How can a protein grip a helical surface where oily and aromatic side chains lie among charged ones? It has to cover the first kind without leaving the second short of water or partners. Here the surface belongs to an HPt domain-containing protein from Cytophagales, and the binder is a nanobody.

Target sequence: MADKELIDLNQVRKIAYQDPDFTKEILNISIQEIPKITREIKTALEKKDSEASKQAVHKIKPTFYTLGSDHFGDLAKKVQDHLADGGELDSVIGEIEEIIAIEPVIIEEIKKKLTLLQGI

Starting nanobody: QVQLVESGGGLVQAGGSLRLSCAASGSDSSVFGIGWYRQAPGKERELVAAIGTRSSATYYADSVKGRFTISRDNAKNTVYLQMNSLKPEDTAVYYCAAESLFTDITYWGQGTQVTVSS

Structure prediction before any mutation:
């Protein structure tokens, strides 16, 4: 069974006005921003800081949707909603760790998409 | 945070020209583009033109291609929309917007009226 791609270039193009240069712009900015937010998430989790964790996860959530990474967008939404409802941080550590772990994979996939767009 | 202030709207005869300005203050590294939208009475807001914040990427709606030109002056932190060969159907409130990676965050100006008379 084939897995869906982690990055949906058609979704990115939709956000980018169907323009290839804007598509590349979004991808380039994502490479810069995702690691920054992931470090915020790591720091918040290491400190067991529920409010900081909620805010950092809220921050990365729309980036996943912009990239068409809906599984991780939904995962971020689940974490955010749980913590906003006063839920325990310990009960969503696994989900937060999944979000942290996908960073290098997403970054590599973005670079592959950029290479493809520059070759076209 | 980004704040946007539009200026340059007014009344002009068909075939005339106007230049709109969008002065930006503040910063947000997730902003990828500055766009001009317009909204005529009873219609939905529509994207007219956009320019990238870091590149020379531009976008124009088909209805304005060849007539409108978007540009930016980084020293003044200002984006311009040069509108030539104006038609009565260009009449609208024109809004400047800063588009973010965070799709639930768009920064909007208050708008400037453009009226093109027959």
């Amino acid at each position: 069974m084939a897995d869906k791609e982690l990055i949906d270039l058609n979704q990115v193009r939709k956000i980018a006005y169907q323009d290839p240069d804007f598509t590349k712009e979004i991808l380039n900015i994502s490479i810069q921003e995702i690691p920054k937010i992931t470090r915020e998430i790591k720091t918040a989790l290491e400190k067991k800081d529920s409010e900081a964790s909620k805010q950092a996860v809220h921050k990365i959530k729309p980036t996943f949707y912009t990239l068409g990474s809906d599984h991780f967008g939904d995962l971020a939404k689940k974490v955010q909603d749980h913590l906003a409802d006063g839920g325990e941080l310990d009960s969503v550590i696994g989900e937060i760790e999944e979000i942290i772990a996908i960073e290098p994979v997403i970054i590599e996939e973005i670079k592959k998409k950029l290479t493809l767009l520059q070759g076209i | 945070q980004v704040q946007l202030v539009e200026s340059g709207g007014g009344l002009v005869q068909a075939g005339g020209s106007l230049r709109l300005s969008c002065a930006a203050s503040g910063s947000d590294s997730s902003v990828f583009g500055i766009g001009w939208y317009r909204q005529a009475p009873g219609k939905e807001r529509e994207l007219v033109a956009a320019i990238g914040t870091r590149s020379s990427a531009t976008y124009y709606a088909d209805s304005v291609k060849g007539r409108f030109t978007i540009s930016r002056d980084n020293a003044k932190n200002t984006v311009y929309l040069q509108m030539n060969s104006l038609k009565p159907e260009d009449t609208a409130v024109y809004y400047c917007a800063a588009e973010s990676l965070f799709t639930d965050i768009t920064y909007w100006g208050q708008g400037t009226q453009v009226t093109v008379s027959s």

Every structure and outcome below comes from computer modelling, not from measurement. Numbering runs sequentially along each chain, without an antibody scheme. Each step mutates the baseline, the best design so far. Target residues are marked as such, and all others are the nanobody's.

Problem: Tyr59 in CDR2 rests on target Tyr17, and Leu101 in CDR3 on target Ile29 and Thr66. What does p.Tyr59Asp + p.Leu101Gly do?

Solution: The variant ranks far lower, with no reliable pose. Removing two large nonpolar surfaces probably costs too much packing.

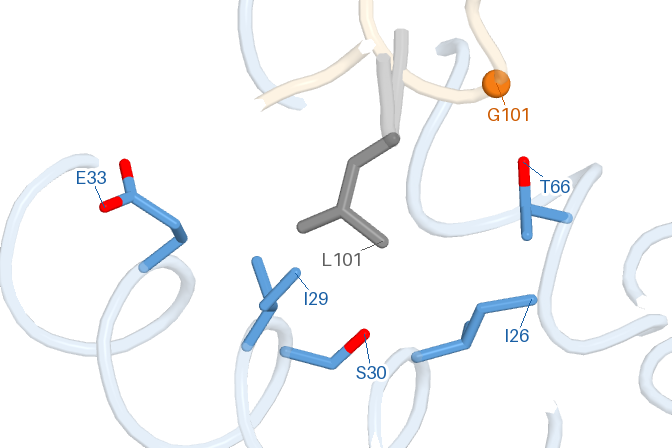
Position 101 in p.Leu101Gly is shown near target Ile26, Ile29 and Thr66, with the old side chain gray, the new orange and the target blue. Each close-up shows one of several predicted models, with close polar atoms joined by dashes; the discussion ignores those that don't recur across predictions.

Problem: Ala57 in CDR2 lies against target Asp21 and Phe22, while Thr103 in CDR3 grazes target Pro62. How does p.Ala57Gly + p.Thr103Ser fare?

Solution: Predicted affinity is higher, and this becomes the baseline. Both new residues make only glancing contacts, which do not explain the gain.

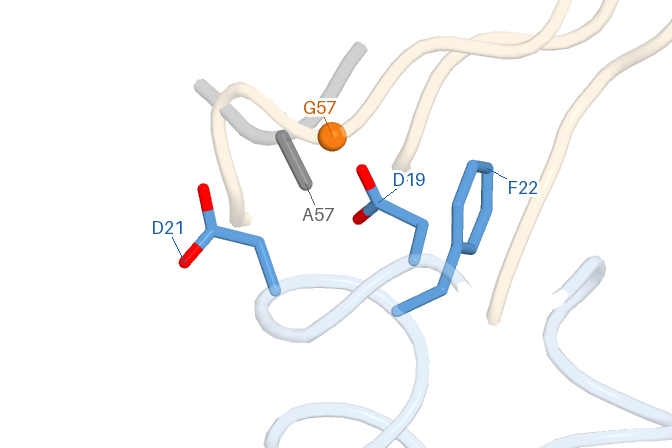
The mutation p.Ala57Gly appears beside target Asp19, Asp21 and Phe22.

Problem: Ser30 in CDR1 brushes target Ile29 and Glu33. In CDR3, Phe102 covers target Glu33, Ile34, Ile37, Lys59 and Thr63, and Asp104 grazes target Pro62. What follows from p.Ser30Thr + p.Phe102Asn + p.Asp104Glu?

Solution: The modelled interaction gets stronger, so all three carry forward. Thr30 meets target Glu33, Asn102 sits on target Pro62, and the longer Glu104 forms a salt bridge with target Lys61. Leu101's backbone hydrogen bond moves from target Thr63 to Thr66. CDR3 may be better seated, though no single mutation can take the credit.

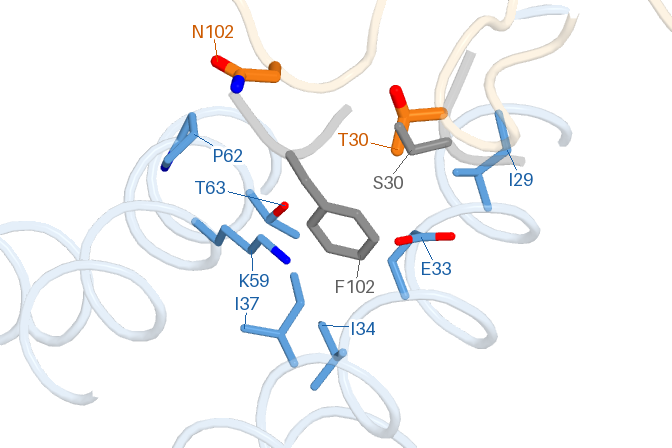
Here p.Phe102Asn and p.Ser30Thr are drawn with target Glu33, Ile37 and Pro62.

Problem: Gly33 in CDR1 just reaches target Phe22, and Ala50 in CDR2 contacts target Tyr17. What about p.Gly33Arg + p.Ala50Val?

Solution: The pair is predicted to be harmful. Both new residues touch target Tyr17 and Phe22, and Arg33 hydrogen-bonds to the backbone of target Ile15, but Phe32 loses its hold on target Phe22. Crowding or a partly buried charge may be responsible.

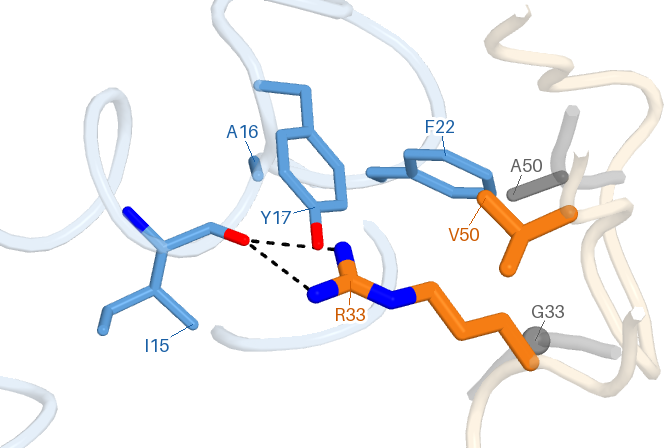
Target Ile15, Tyr17 and Phe22 accompany p.Gly33Arg and p.Ala50Val.

Problem: Phe32 in CDR1 nestles against target Ile15, Phe22 and Ile26. In CDR2, Ile51 and Gly52 skim target Phe22, and Ser55 contacts target Asp21. Where does p.Phe32Tyr + p.Ile51Asp + p.Gly52Asp + p.Ser55Asp rank?

Solution: Far lower, and no dependable complex emerges. Three new carboxylates near target Asp21 and Glu25 would plausibly be repelled.

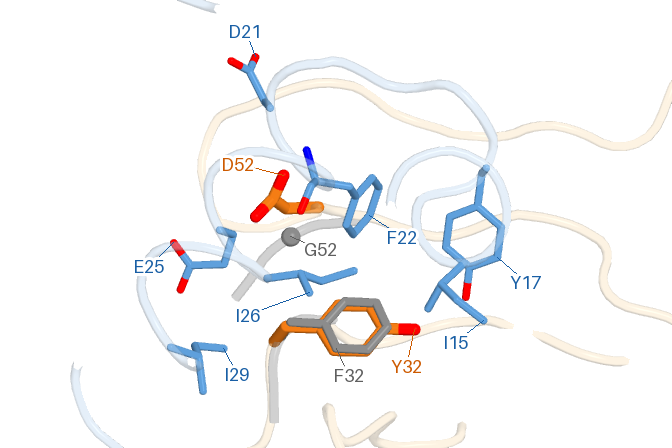
Overlaid on the earlier pose, p.Phe32Tyr and p.Gly52Asp are shown with target Asp21, Phe22 and Ile26.

Problem: Thr30 contacts target Glu33, and Gly57 lightly touches target Asp19, Asp21 and Phe22. What happens on reverting both with p.Thr30Ser + p.Gly57Ala?

Solution: Predicted affinity is lower. Ser30 keeps its contact, Ala57 presses on target Asp21 and Phe22, and CDR2 gains backbone hydrogen bonds to target Glu25. However, Leu101 loses its packing against target Thr63 and Thr66, which may matter more.

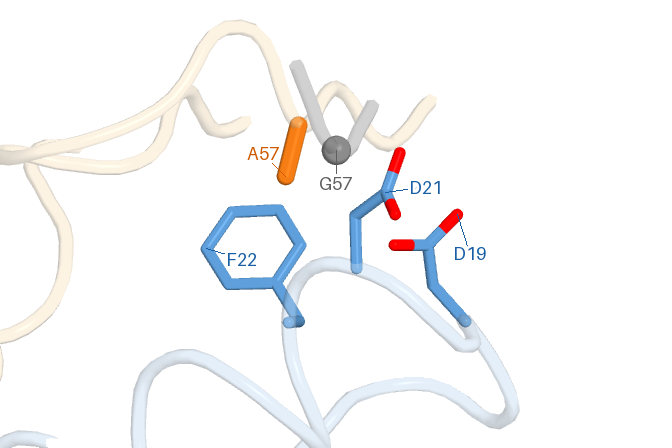
The mutation p.Gly57Ala is seen with target Asp19, Asp21 and Phe22.

Problem: Ser56 in CDR2 grazes target Asp21. In CDR3, Glu99 grazes target Tyr17, while Ser100 and Thr106 have no lasting target contact. How does p.Ser56Asp + p.Glu99Arg + p.Ser100Gly + p.Thr106Lys compare?

Solution: The modelled interaction gets much weaker. Arg99 hydrogen-bonds to target Tyr17 and the backbone of target Ile15, while the other three make no stable contact. Ala50 and Ser55 lose their packing. Asp56 may be repelled by target Asp21, and Gly100 may loosen CDR3.

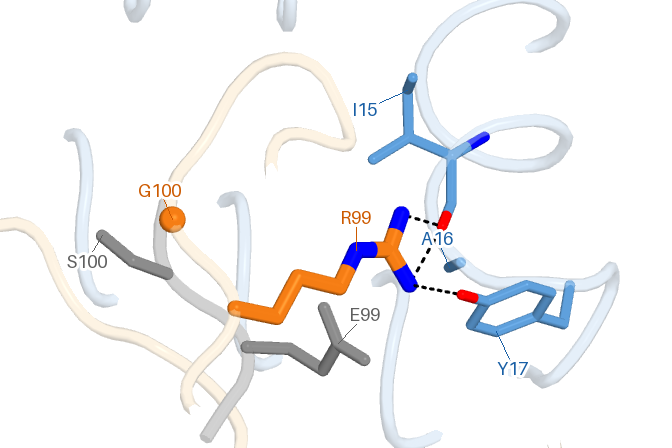
This view shows p.Glu99Arg and p.Ser100Gly with target Ile15, Ala16 and Tyr17.

Problem: Val31 in CDR1, Ile51 and Ser103 skim target Ile29, Phe22 and Pro62, respectively. What comes of p.Val31Thr + p.Ile51Leu + p.Ser103Met?

Solution: The design ranks lower. All three remain peripheral, and Ala50 slips off target Tyr17. The contacts offer no clear cause.

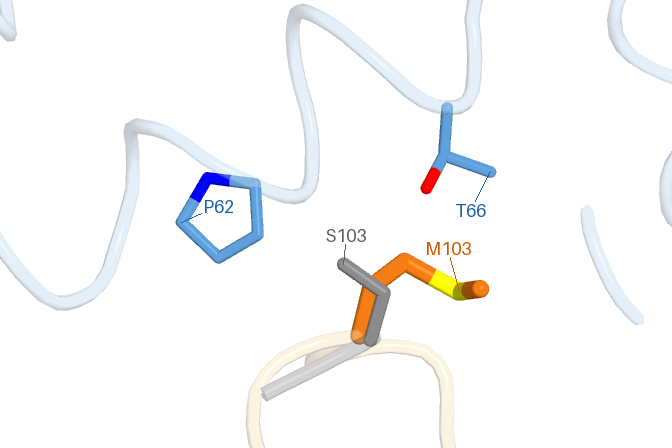
Target Pro62 and Thr66 are drawn with p.Ser103Met.

Problem: Gly33 and Gly57 both brush target Phe22, while Asn102 rests on target Pro62 and Ser103 grazes it. What is the effect of p.Gly33Asp + p.Gly57Ile + p.Asn102Arg + p.Ser103Arg?

Solution: It is predicted to be very harmful, leaving no trustworthy pose. A carboxylate facing an aromatic ring, bulk at position 57 and two arginines near target lysines could each contribute.

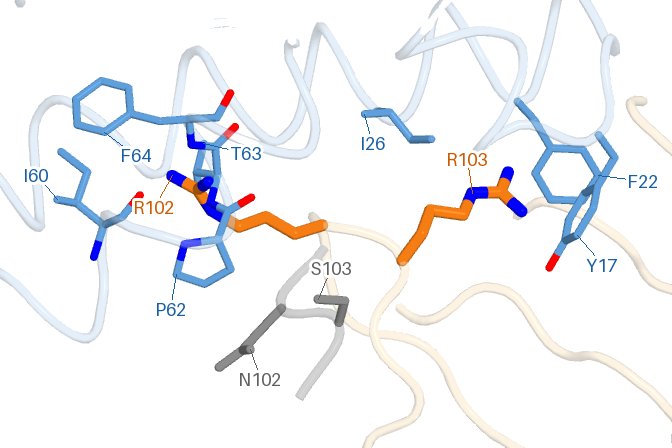
Placed on the earlier pose, p.Asn102Arg and p.Ser103Arg appear with target Pro62, Thr63 and Phe64.

Problem: Glu99 skims target Tyr17. Leu101 lies on target Thr63 and Thr66, with a backbone hydrogen bond to the latter. What does p.Glu99Ser + p.Leu101Phe bring?

Solution: Predicted affinity is lower. Phe101 keeps the hydrogen bond and spreads over target Ile26, Ile29, Ser30, Glu33 and Thr63. Ser99 stays marginal, and Ala50 leaves target Tyr17. The ring may fit less well than leucine despite touching more.

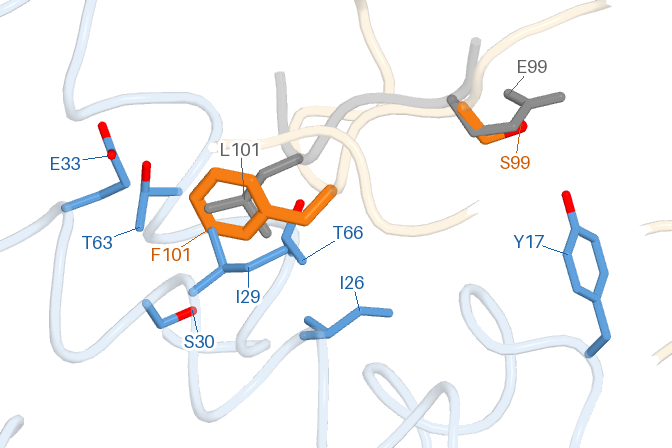
The mutations p.Leu101Phe and p.Glu99Ser are shown with target Tyr17, Ile29 and Thr66.

Problem: Thr53 in CDR2 grazes target Glu25, Tyr59 contacts target Tyr17, Leu101 sits on target Thr63 and Thr66, and Glu104 pairs with target Lys61. How does p.Thr53Asp + p.Tyr59Ile + p.Leu101Lys + p.Glu104Thr do?

Solution: It ranks far lower and finds no convincing pose. Likely costs include a charge in leucine's largely nonpolar seat and an acid beside target Glu25.

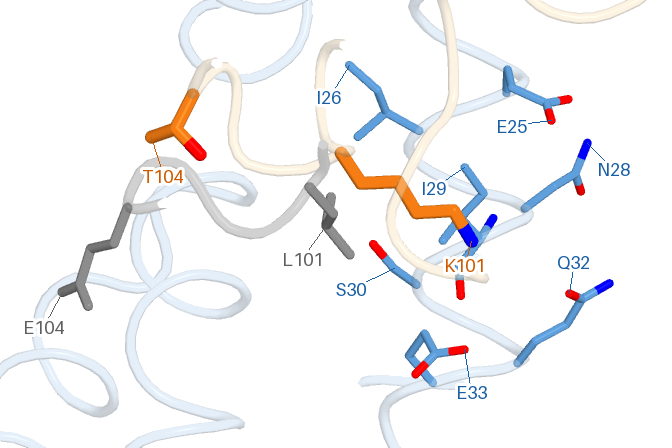
Superimposed on the earlier pose, p.Leu101Lys and p.Glu104Thr are drawn with target Ile26, Ile29 and Glu33.

Problem: Gly33 brushes target Phe22. In CDR2, Ser56 skims target Asp21, and Thr58 skims target Asp19 and Phe22. Glu104 bridges to target Lys61. What results from p.Gly33Leu + p.Ser56Arg + p.Thr58Ile + p.Glu104Asp?

Solution: The set is predicted to be helpful and becomes the baseline. Leu33 lies against target Tyr17 and Phe22, framework Tyr37 gains a hydrogen bond to target Tyr17, and Ala50 shifts onto target Phe22. Arg56 and Ile58 stay peripheral. Asp104 loses the salt bridge, and Ser29 its hydrogen bond to target Glu33. Uncharged packing on the two rings plausibly outweighs these losses, although Leu33 is not tested alone.

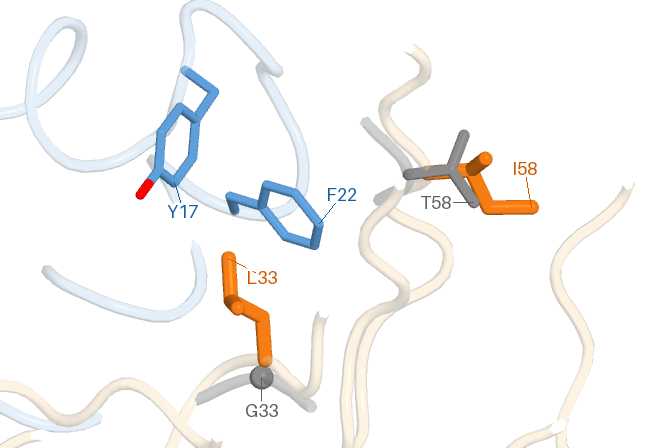
Target Tyr17 and Phe22 are shown with p.Gly33Leu and p.Thr58Ile.

Problem: Ser29 in CDR1 grazes target Ile29 and Glu33, Gly52 grazes target Phe22, and Asn102 contacts target Pro62. What about p.Ser29Val + p.Gly52Tyr + p.Asn102Glu?

Solution: The variant ranks far lower, without a credible pose. As with the earlier aspartate, position 52 may lack room for a side chain.

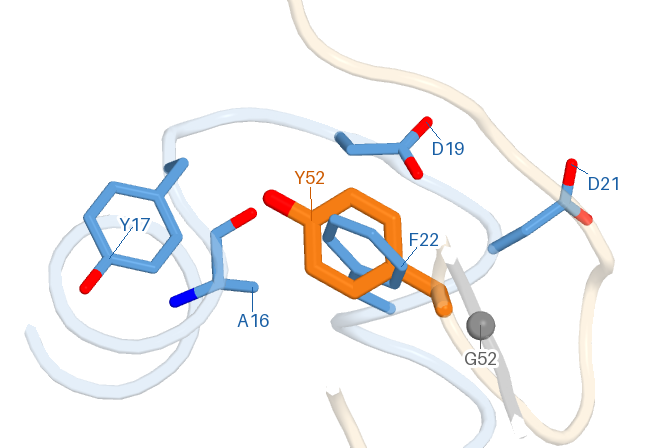
Set onto the earlier pose, p.Gly52Tyr appears with target Tyr17, Asp21 and Phe22.

Problem: Phe32 contacts target Ile15, Phe22, Glu25 and Ile26, and Leu101 target Ile29, Glu33, Thr63 and Thr66. Ile58 skims target Asp19 and Phe22, and Tyr59 rests on target Tyr17. How does p.Phe32Gly + p.Ile58Val + p.Tyr59Thr + p.Leu101Phe fare?

Solution: Predicted affinity is much lower. Val58 makes a backbone hydrogen bond to target Asp19, and Thr59 touches target Tyr17 and Phe22, but Gly32 hardly reaches the target. Phe101 moves onto target Phe22 and Ile26, apparently a poor substitute for the missing ring.

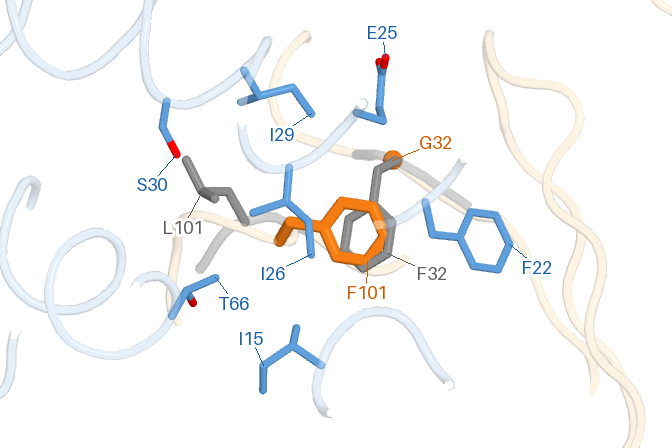
Here p.Leu101Phe and p.Phe32Gly are seen with target Ile15, Phe22 and Ile26.

Problem: Val31 brushes target Ile29, and Asn102 sits on target Pro62. What follows from p.Val31Ile + p.Asn102Phe?

Solution: The modelled interaction gets weaker. Ile31 remains marginal, while Phe102 contacts target Ile37 and Pro62. Together with the earlier gain on removing this ring, that suggests asparagine suits the position better, though neither step isolates it.

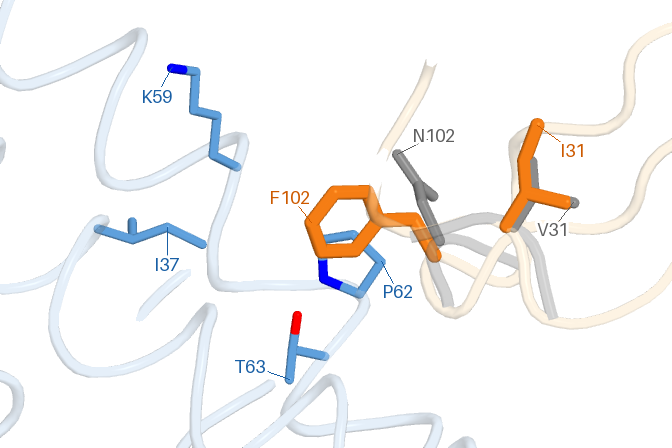
Target Ile37, Lys59 and Pro62 accompany p.Asn102Phe and p.Val31Ile.

Problem: Leu33 touches target Tyr17 and Phe22, Ala50 touches target Phe22, and Arg56 skims target Asp21. What does p.Leu33Tyr + p.Ala50Ile + p.Arg56His do?

Solution: It is predicted to be very harmful, and no pose can be trusted. Enlarging both 33 and 50 probably overfills the space beside the target's rings.

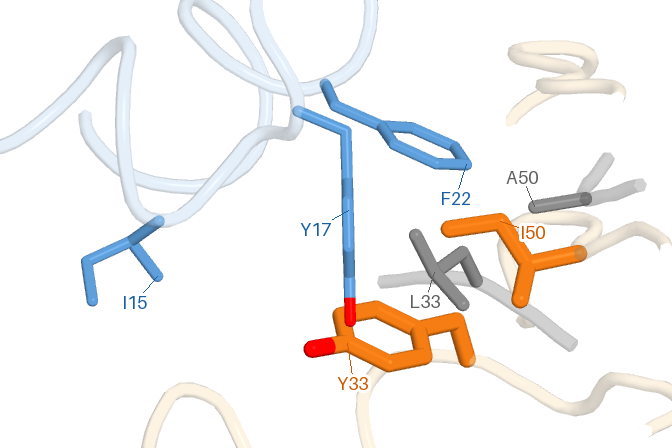
The mutations p.Leu33Tyr and p.Ala50Ile are drawn with target Ile15, Tyr17 and Phe22.

The best design carries p.Ser30Thr + p.Gly33Leu + p.Ser56Arg + p.Ala57Gly + p.Thr58Ile + p.Phe102Asn + p.Thr103Ser. It ranks far above the start, and its interface is modelled with confidence.

Final nanobody: QVQLVESGGGLVQAGGSLRLSCAASGSDSTVFLIGWYRQAPGKERELVAAIGTRSRGIYYADSVKGRFTISRDNAKNTVYLQMNSLKPEDTAVYYCAAESLNSDITYWGQGTQVTVSS

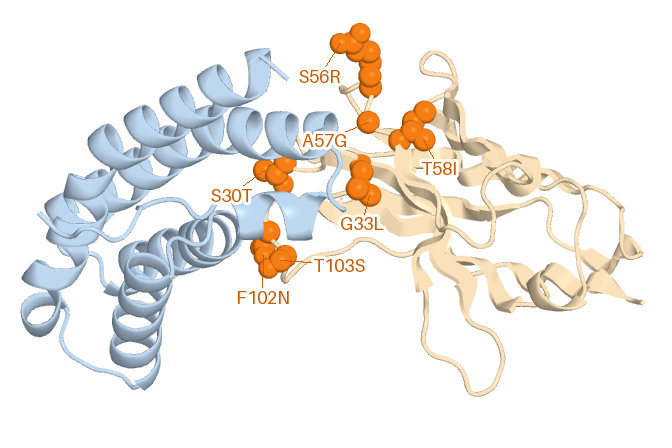
The whole final complex shows the target in pale blue, the binder in pale orange and side chains that differ from the start as orange spheres.

The predictions favor a close, mostly nonpolar fit around target Tyr17 and Phe22. Phe32 and Leu33 supply it alongside Leu47, a small Ala50 and Tyr59, while Tyr37 and Glu99 hydrogen-bond to target Tyr17. Further along, they favor Leu101 across target Ile29, Glu33, Thr63 and Thr66, with Thr30 nearby and a compact, neutral Asn102 on target Pro62. At the acidic edge, Arg54 pairs with target Glu25 and Ser55 meets target Asp21.

Since mutations come in groups, the cautions are inferences. The predictions favor keeping glycine at 52 and 57, and avoiding new acids in CDR2, charge or excess bulk at 33, larger residues at 50, and replacement of Phe32, Tyr59 or Leu101. Extra contacts alone do not ensure higher predicted affinity.